# Designing a minibinder for a Myb/SANT-like domain

The target is a Myb/SANT-like domain-containing protein from *Thalictrum thalictroides*.

Target sequence: MSQRGTGFRPLEDQLLCEAYVLHSTDVVVGAYQKNDDMWKKIQTTFNHEAVDKNNLDHRTIKSLECRWDKISPAV

Starting minibinder: SNEFLKRIKKARDGNSEDSFIEFSNLLNELKEKLKKSGSPLIDIIMKKHEKISKEGLKAFKKDPNSKEFKIRKKALEKMEKGLVLLYKIVQAQQ

Co-folded model of the target and the binder:
Amino acid sequence: MSQRGTGFRPLEDQLLCEAYVLHSTDVVVGAYQKNDDMWKKIQTTFNHEAVDKNNLDHRTIKSLECRWDKISPAV
Amino acid sequence: SNEFLKRIKKARDGNSEDSFIEFSNLLNELKEKLKKSGSPLIDIIMKKHEKISKEGLKAFKKDPNSKEFKIRKKALEKMEKGLVLLYKIVQAQQ
């Protein structure tokens, strides 16, 4: 498998989707959760799974948001 | 499959206790299809789904128009969107 500096691997797309589901559906904080706070939680969960557990590259919040916009279908 | 996703959409768009229960059950079936991915986060998501569904049903029985129900229904709809996308990503790898 070739190493890519910027492209998202299939595992990274999976982790991003899971982290998004986990943090965008917080009923207790959902009414008060600012978008920036949600993406901080998404980044923390993503990097823990990707970097700490799977030895992948760290992703910034901006990178994760941009990838999410690219892979999520319009409602 | 395409028919399964149609069933999810139909249940999501319903207004009855039965349609809410069906929507929740179909999301659980979607999770079962995703267990093959081996994702460490799917179990956490499923516990969240169970809690939201149970609390949503209680809220619906008290008042189908309550904010408590509406918030939980919206959370399950967001969960549906994310899980359907995840399902498509996993399927593309098989």

Nothing here is measured: all structures and effects on binding are a model's predictions.

## 1. L41I/L83Y/L85F

The predicted outcome of L41I/L83Y/L85F for target engagement is essentially no change, so the starting sequence remains the working design. In binder helix 3, I41 keeps leucine's contacts with target E18 and E49 and adds T45. In helix 4, F85 still rests against target C17, W68 and I71 but leaves S72, while Y83 gives up a faint contact with target V21. The larger aromatic side chains bring no evident gain.

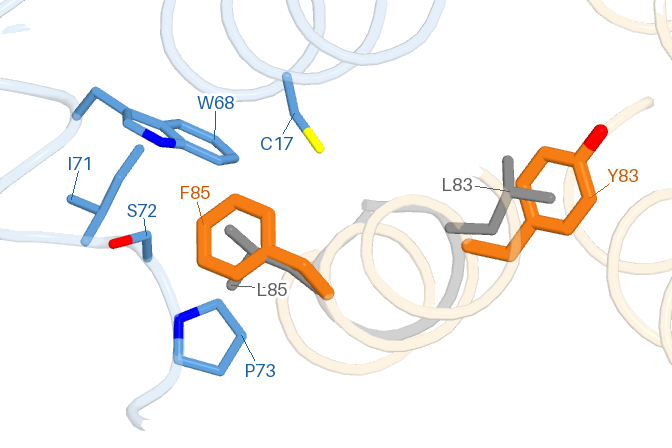
Binder mutations L85F and L83Y near target C17, W68, I71, S72 and P73, with old side chains gray, new ones orange and target residues blue. Each close-up shows one of several predicted models, with close polar atoms joined by dashes; the description keeps to bonds found in a majority of the models.

## 2. L41S/K48Q

The L41S/K48Q variant is predicted to bind about as well as the working design and is set aside. The small S41 only grazes target E18. In helix 3, Q48 preserves lysine's hydrogen bond to the target's L22 backbone but loses T25. The surrendered contacts appear dispensable in this design.

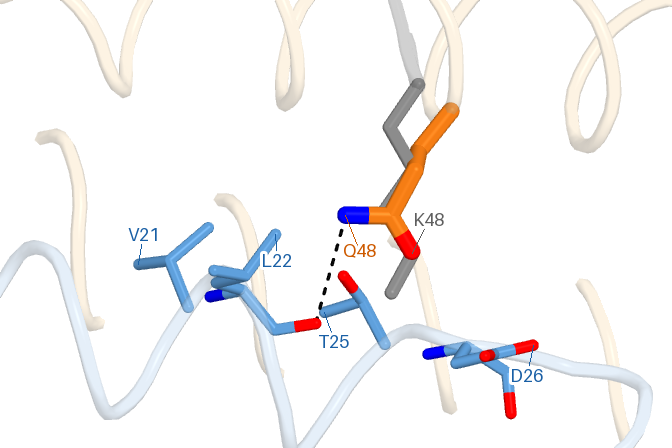
K48Q beside target V21, L22, T25 and D26.

## 3. S37R/R72Q

With S37R/R72Q, predicted affinity holds, and the working design stands. In helix 2, R37 just reaches target Q14, where serine made no lasting contact. In helix 4, Q72 retains only a trace of arginine's contact with target V27. Both positions seem peripheral here.

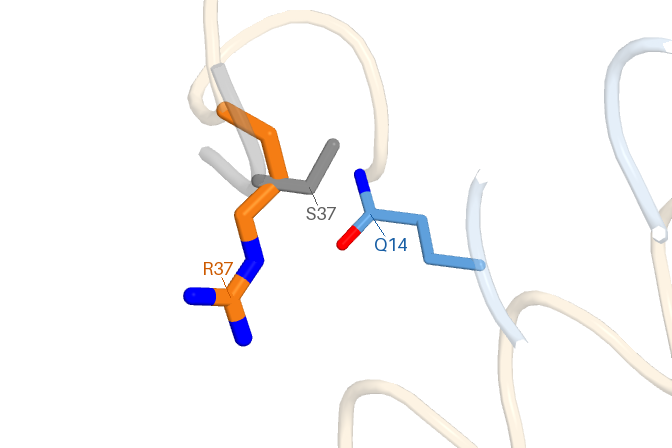
S37R near target Q14.

## 4. S39L/L85F

Following S39L/L85F, the modelled complex shows about the same binding, and neither mutation is kept. In the loop before helix 3, L39 trades serine's hydrogen bond to target E18 for packing against Q14 and E18. The binder's I42 backbone now bonds to E18, perhaps compensating. F85 covers the same target patch as leucine, which seems to accept either hydrophobic shape.

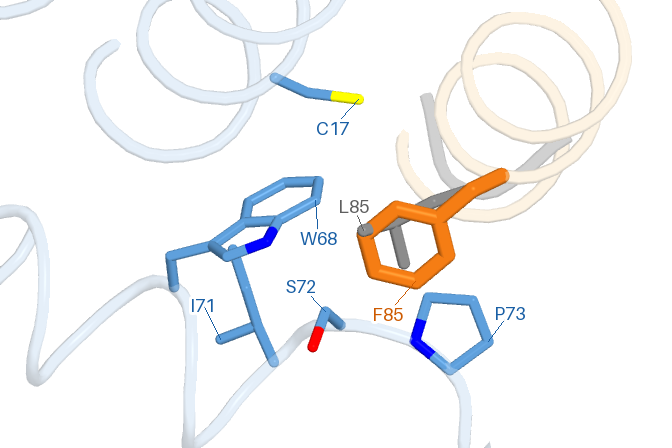
L85F among target C17, W68, I71, S72 and P73.

## 5. L41M/R72A

Relative to the working design, L41M/R72A seems to leave predicted complex formation unaffected and is not adopted. The flexible M41 lies across target L15, E18, A19 and T45, leaving E49, and its backbone hydrogen-bonds to E18. A72 no longer reaches target V27. Binder K48 exchanges its T25 hydrogen bond for a salt bridge to target D26. These gains and losses may cancel.

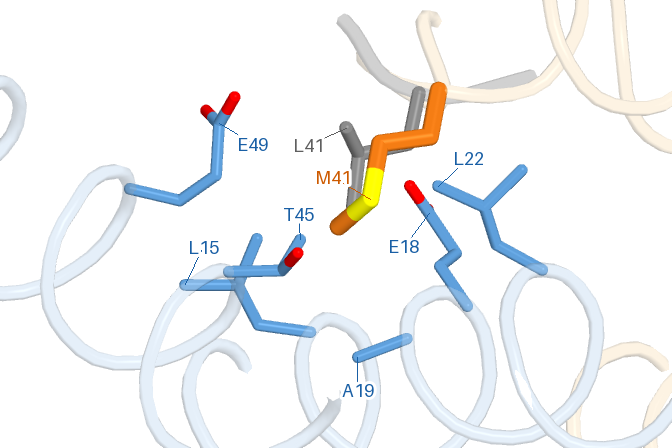
L41M with target L15, E18, A19, L22, T45 and E49.

## 6. I52A/A75R

I52A/A75R probably makes little difference to computed binding, and the working design is unchanged. Shortening I52 in helix 3 removes its contact with target V27. From helix 4, R75 extends alanine's contact with target T25 to V27 and hydrogen-bonds to the T25 backbone. The long side chain may replace what the shortened one gives up.

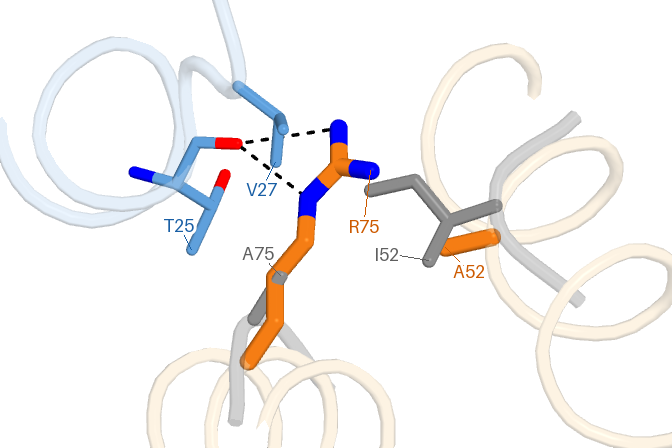
A75R and I52A near target T25 and V27.

## 7. I44K/I71E/K78F

The predicted outcome of I44K/I71E/K78F is improved engagement of the target, and this variant becomes the working design. In helix 4, the binder's I71 touched target V27; E71 instead lies along the target loop at V28, V29 and Y32, hydrogen-bonding to Y32. F78 meets target V28, whereas lysine only skimmed S24 and T25. In helix 3, K44 preserves the contact with target L22, and K48 gains a salt bridge to target D26.

A carboxylate suits a tyrosine hydroxyl, and a phenyl ring suits valine. A fuller hold on this loop plausibly explains the gain, though no mutation is tested alone.

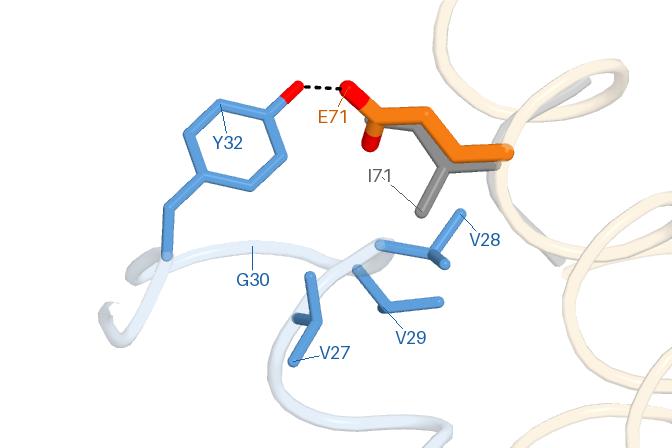
Binder I71E beside target V27, V28, V29, G30 and Y32.

## 8. P40R/K74F/L86Y

The P40R/K74F/L86Y variant is predicted to be a weaker binder than the working design and is dropped. At the start of helix 3, R40 keeps proline's contact with target L15 and adds a backbone hydrogen bond to E18. In helix 4, F74 still meets target V28, and Y86 still meets Q14, C17 and E18. Binder E71 loses V28, but the mutated sites themselves offer little explanation.

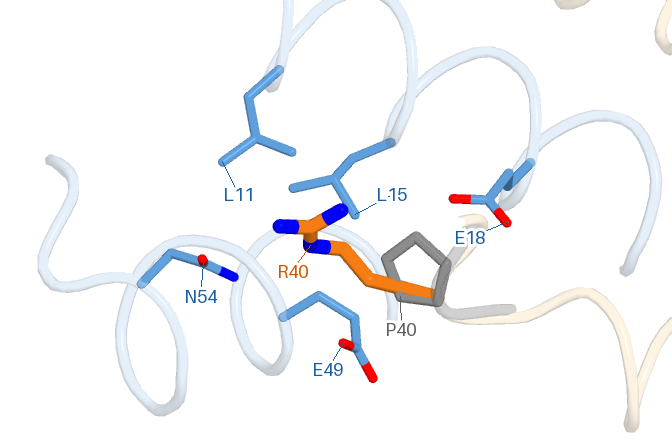
P40R with target L11, L15, E18, E49 and N54.

## 9. S39K/A75V/V90A

As a result of S39K/A75V/V90A, predicted affinity decreases sharply, and the variant is discarded. K39 hydrogen-bonds to target Q14 in place of E18. In helix 4, A90 is as marginal to Q14 as valine was. V75 adds target V28 and V29 to its T25 contact, while binder E71 loses both valines and I52 loses T25. The branched side chain may displace its neighbours, although its share of the loss is unknown.

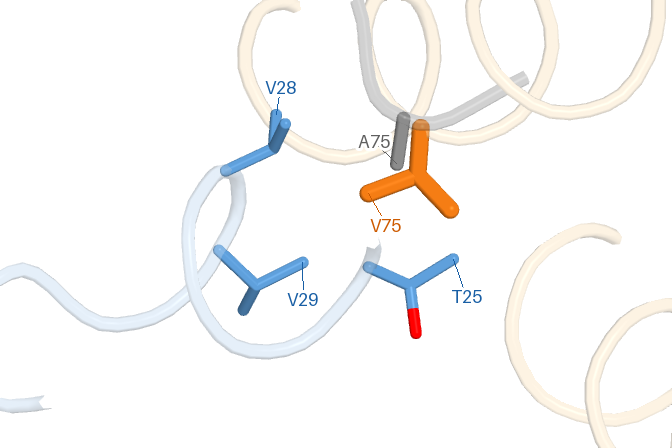
A75V against target T25, V28 and V29.

## 10. P40D/I52Q/R72L

Following P40D/I52Q/R72L, the modelled complex shows impaired binding, so the working design stays. D40 leaves target L15 for a salt bridge with K53, and the binder's L41 backbone loses its bond to E18. Q52 and L72 only brush target T25 and V29, where their predecessors sat firmly, and binder E71 slips off V28 and V29. The new charge pair apparently cannot offset the looser packing.

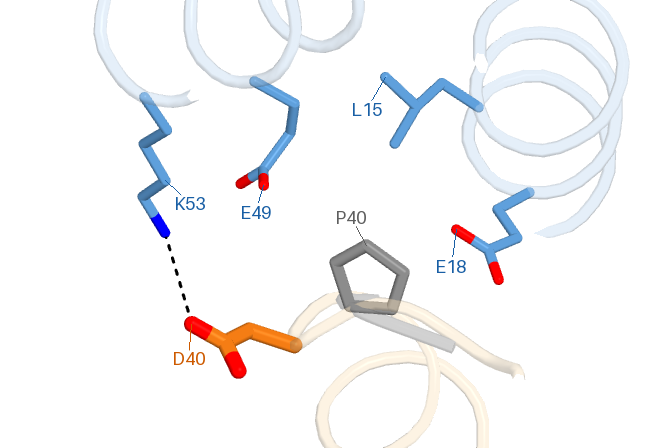
P40D with target L15, E18, E49 and K53.

## 11. I45L/V90I

Relative to the working design, I45L/V90I seems to disfavor predicted complex formation and is not retained. In helix 3, L45 touches the same target residues as isoleucine, E18, V21 and L22, while I90 sits more firmly against Q14. Yet binder M79 loses target T25, and E71 loses V28 and V29. Even conservative changes of shape may alter how the helices sit.

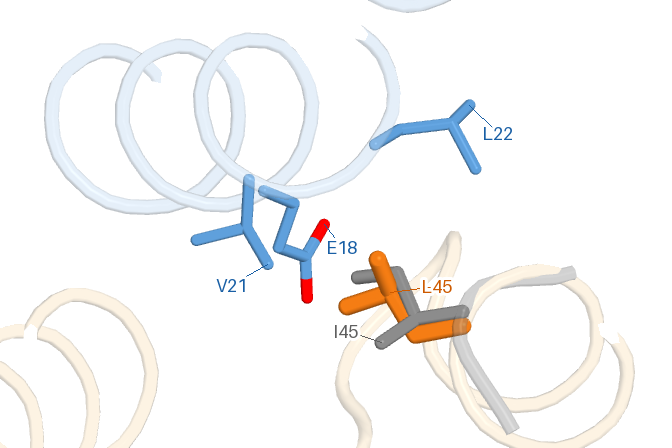
I45L against target E18, V21 and L22.

## 12. P40N/L41H/M79Y

P40N/L41H/M79Y probably impairs computed binding and is left behind. N40 abandons target L15 and scarcely reaches E49 and K53. H41 gains target L22 and a hydrogen bond to E49 but loses E18, as does binder I45. In helix 4, Y79 keeps methionine's contacts with target V21 and T25. Reduced coverage of E18 is one possible cause.

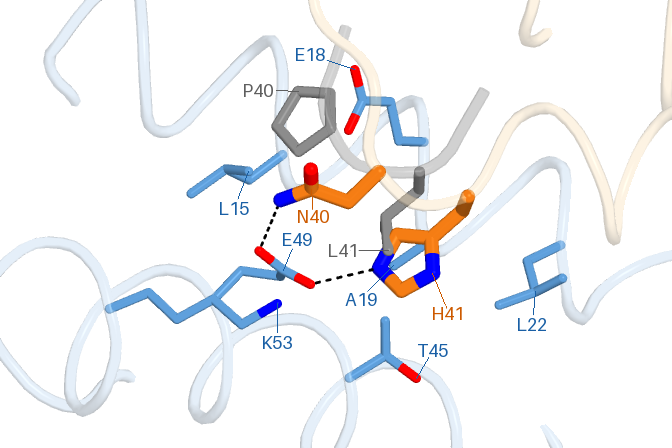
L41H and P40N with target L15, E18, A19, L22, T45, E49 and K53.

## 13. I52Y/R72S

The predicted outcome of I52Y/R72S for target engagement is a loss, and the working design is kept. Y52 maintains the contact with target T25 and reaches V29, which the binder's shortened S72 no longer touches. Binder E71 loses target V28. Changes at 52 and 72 were tolerated earlier, so they may matter more with the loop engaged.

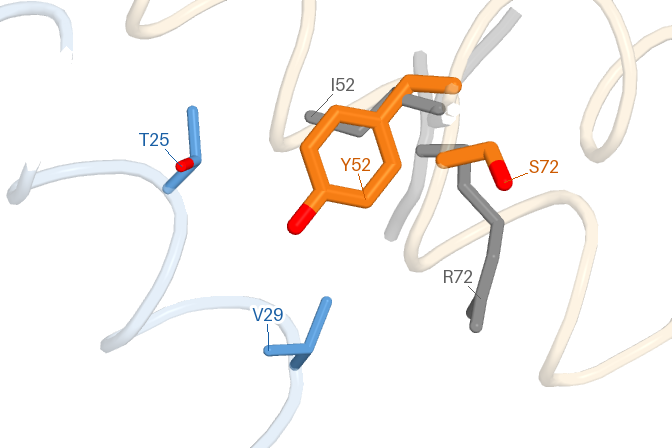
Binder I52Y and R72S near target T25 and V29.

## 14. K48S/K67E

The K48S/K67E variant is expected to bind more weakly than the working design and goes no further. S48 hydrogen-bonds to target T25 but forfeits lysine's D26 salt bridge and its hold on L22, presumably for lack of length and charge. In helix 4, E67 loses a slight contact with target Y32, and E71 again leaves V28 and V29.

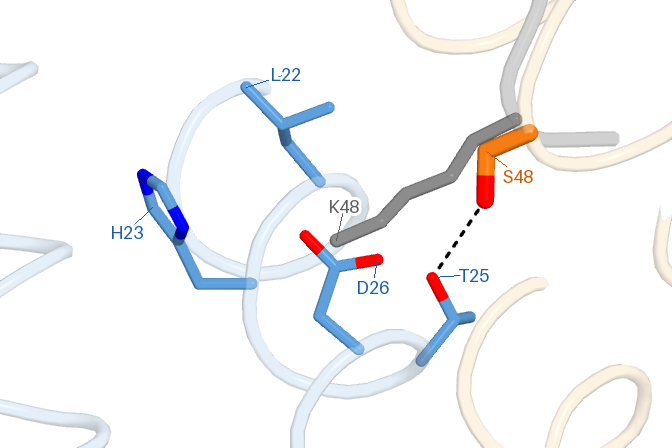
K48S beside target L22, H23, T25 and D26.

## 15. K48R/A75L/M79Q

With K48R/A75L/M79Q, predicted affinity decreases, and the working design stands. R48 keeps the bond to the target's L22 backbone and touches D26, but without a salt bridge, so charge alone may not suffice. The polar Q79 largely withdraws from target V21 and T25. L75 adds target V27 while binder E71 loses V28 and V29, again suggesting crowding near the loop.

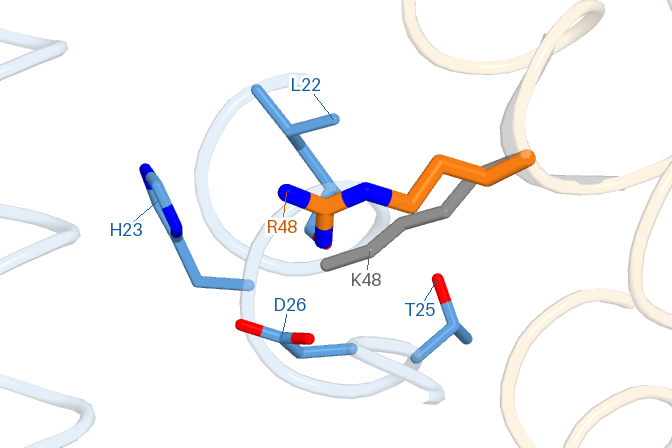
K48R beside target L22, H23, T25 and D26.

## 16. D43E/L86R

Following D43E/L86R, the modelled complex shows improved binding, and both mutations enter the working design. Position 43, in helix 3, has no persistent target contact before or after. Like leucine, R86 lies against target Q14 and C17, but it also hydrogen-bonds to Q14 and forms a salt bridge with E18. Its aliphatic stem and charged tip suit this mixed surface, supplying polar bonds that tyrosine did not. Binder K67 also gains a hydrogen bond to target Y32, and K81 reaches W68. R86 is the likelier contributor, though it is not isolated.

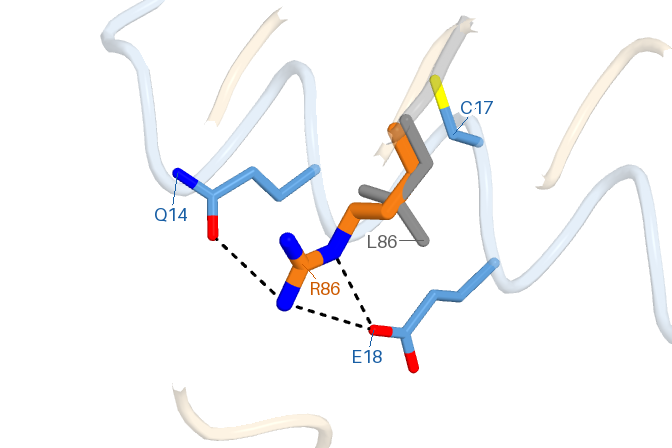
L86R with target Q14, C17 and E18.

## 17. K31I/Q91L

Relative to the working design, K31I/Q91L seems to favor predicted complex formation and is carried forward. Neither position 31 in helix 2 nor position 91 in helix 4 engages the target, before or after. Binder P40 gains target E49, and E71 loses V29. The contacts do not explain the gain; the hydrophobic replacements might act through the binder's own fold.

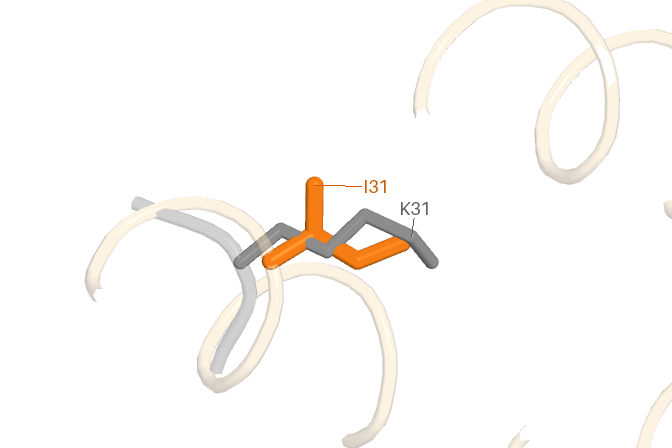
K31I, with no target residue close enough to be drawn.

## The resulting design and what the target favors

The best design combines K31I/D43E/I44K/I71E/K78F/L86R/Q91L. It is predicted to bind far better than the starting design, with a confidently modelled interface.

Final sequence: SNEFLKRIKKARDGNSEDSFIEFSNLLNELIEKLKKSGSPLIEKIMKKHEKISKEGLKAFKKDPNSKEFKERKKALEFMEKGLVLRYKIVLAQQ

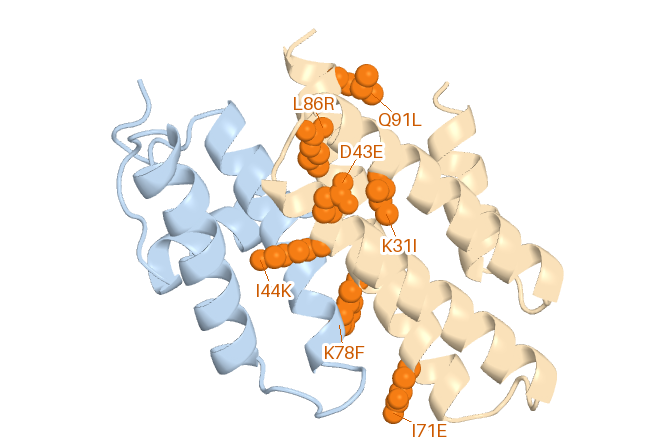
The final complex, with the target pale blue, the binder pale orange and side chains that differ from the start as orange spheres.

The predictions favor hydrophobic side chains along the target's helices: binder I45 against V21 and L22, M79 against V21 and T25, and leucine or phenylalanine at 85 against C17, W68 and I71. Polar partners complete this surface: binder S39 for target E18, R86 for Q14 and E18, and K48 for the L22 backbone and D26.

At the target loop, they favor glutamate at binder position 71 to bond with Y32, and phenylalanine at 78 to cover V28. Binder E71 loses V28 in most variants predicted to be weaker, whereas losing V29 alone is compatible with a gain.

Once that loop is engaged, the predictions argue against enlarging binder A75 or replacing P40, K48, I52, R72 or M79, although each warning comes from combined mutations. They favor preserving the hold on both helix and loop over adding a local contact at the expense of either.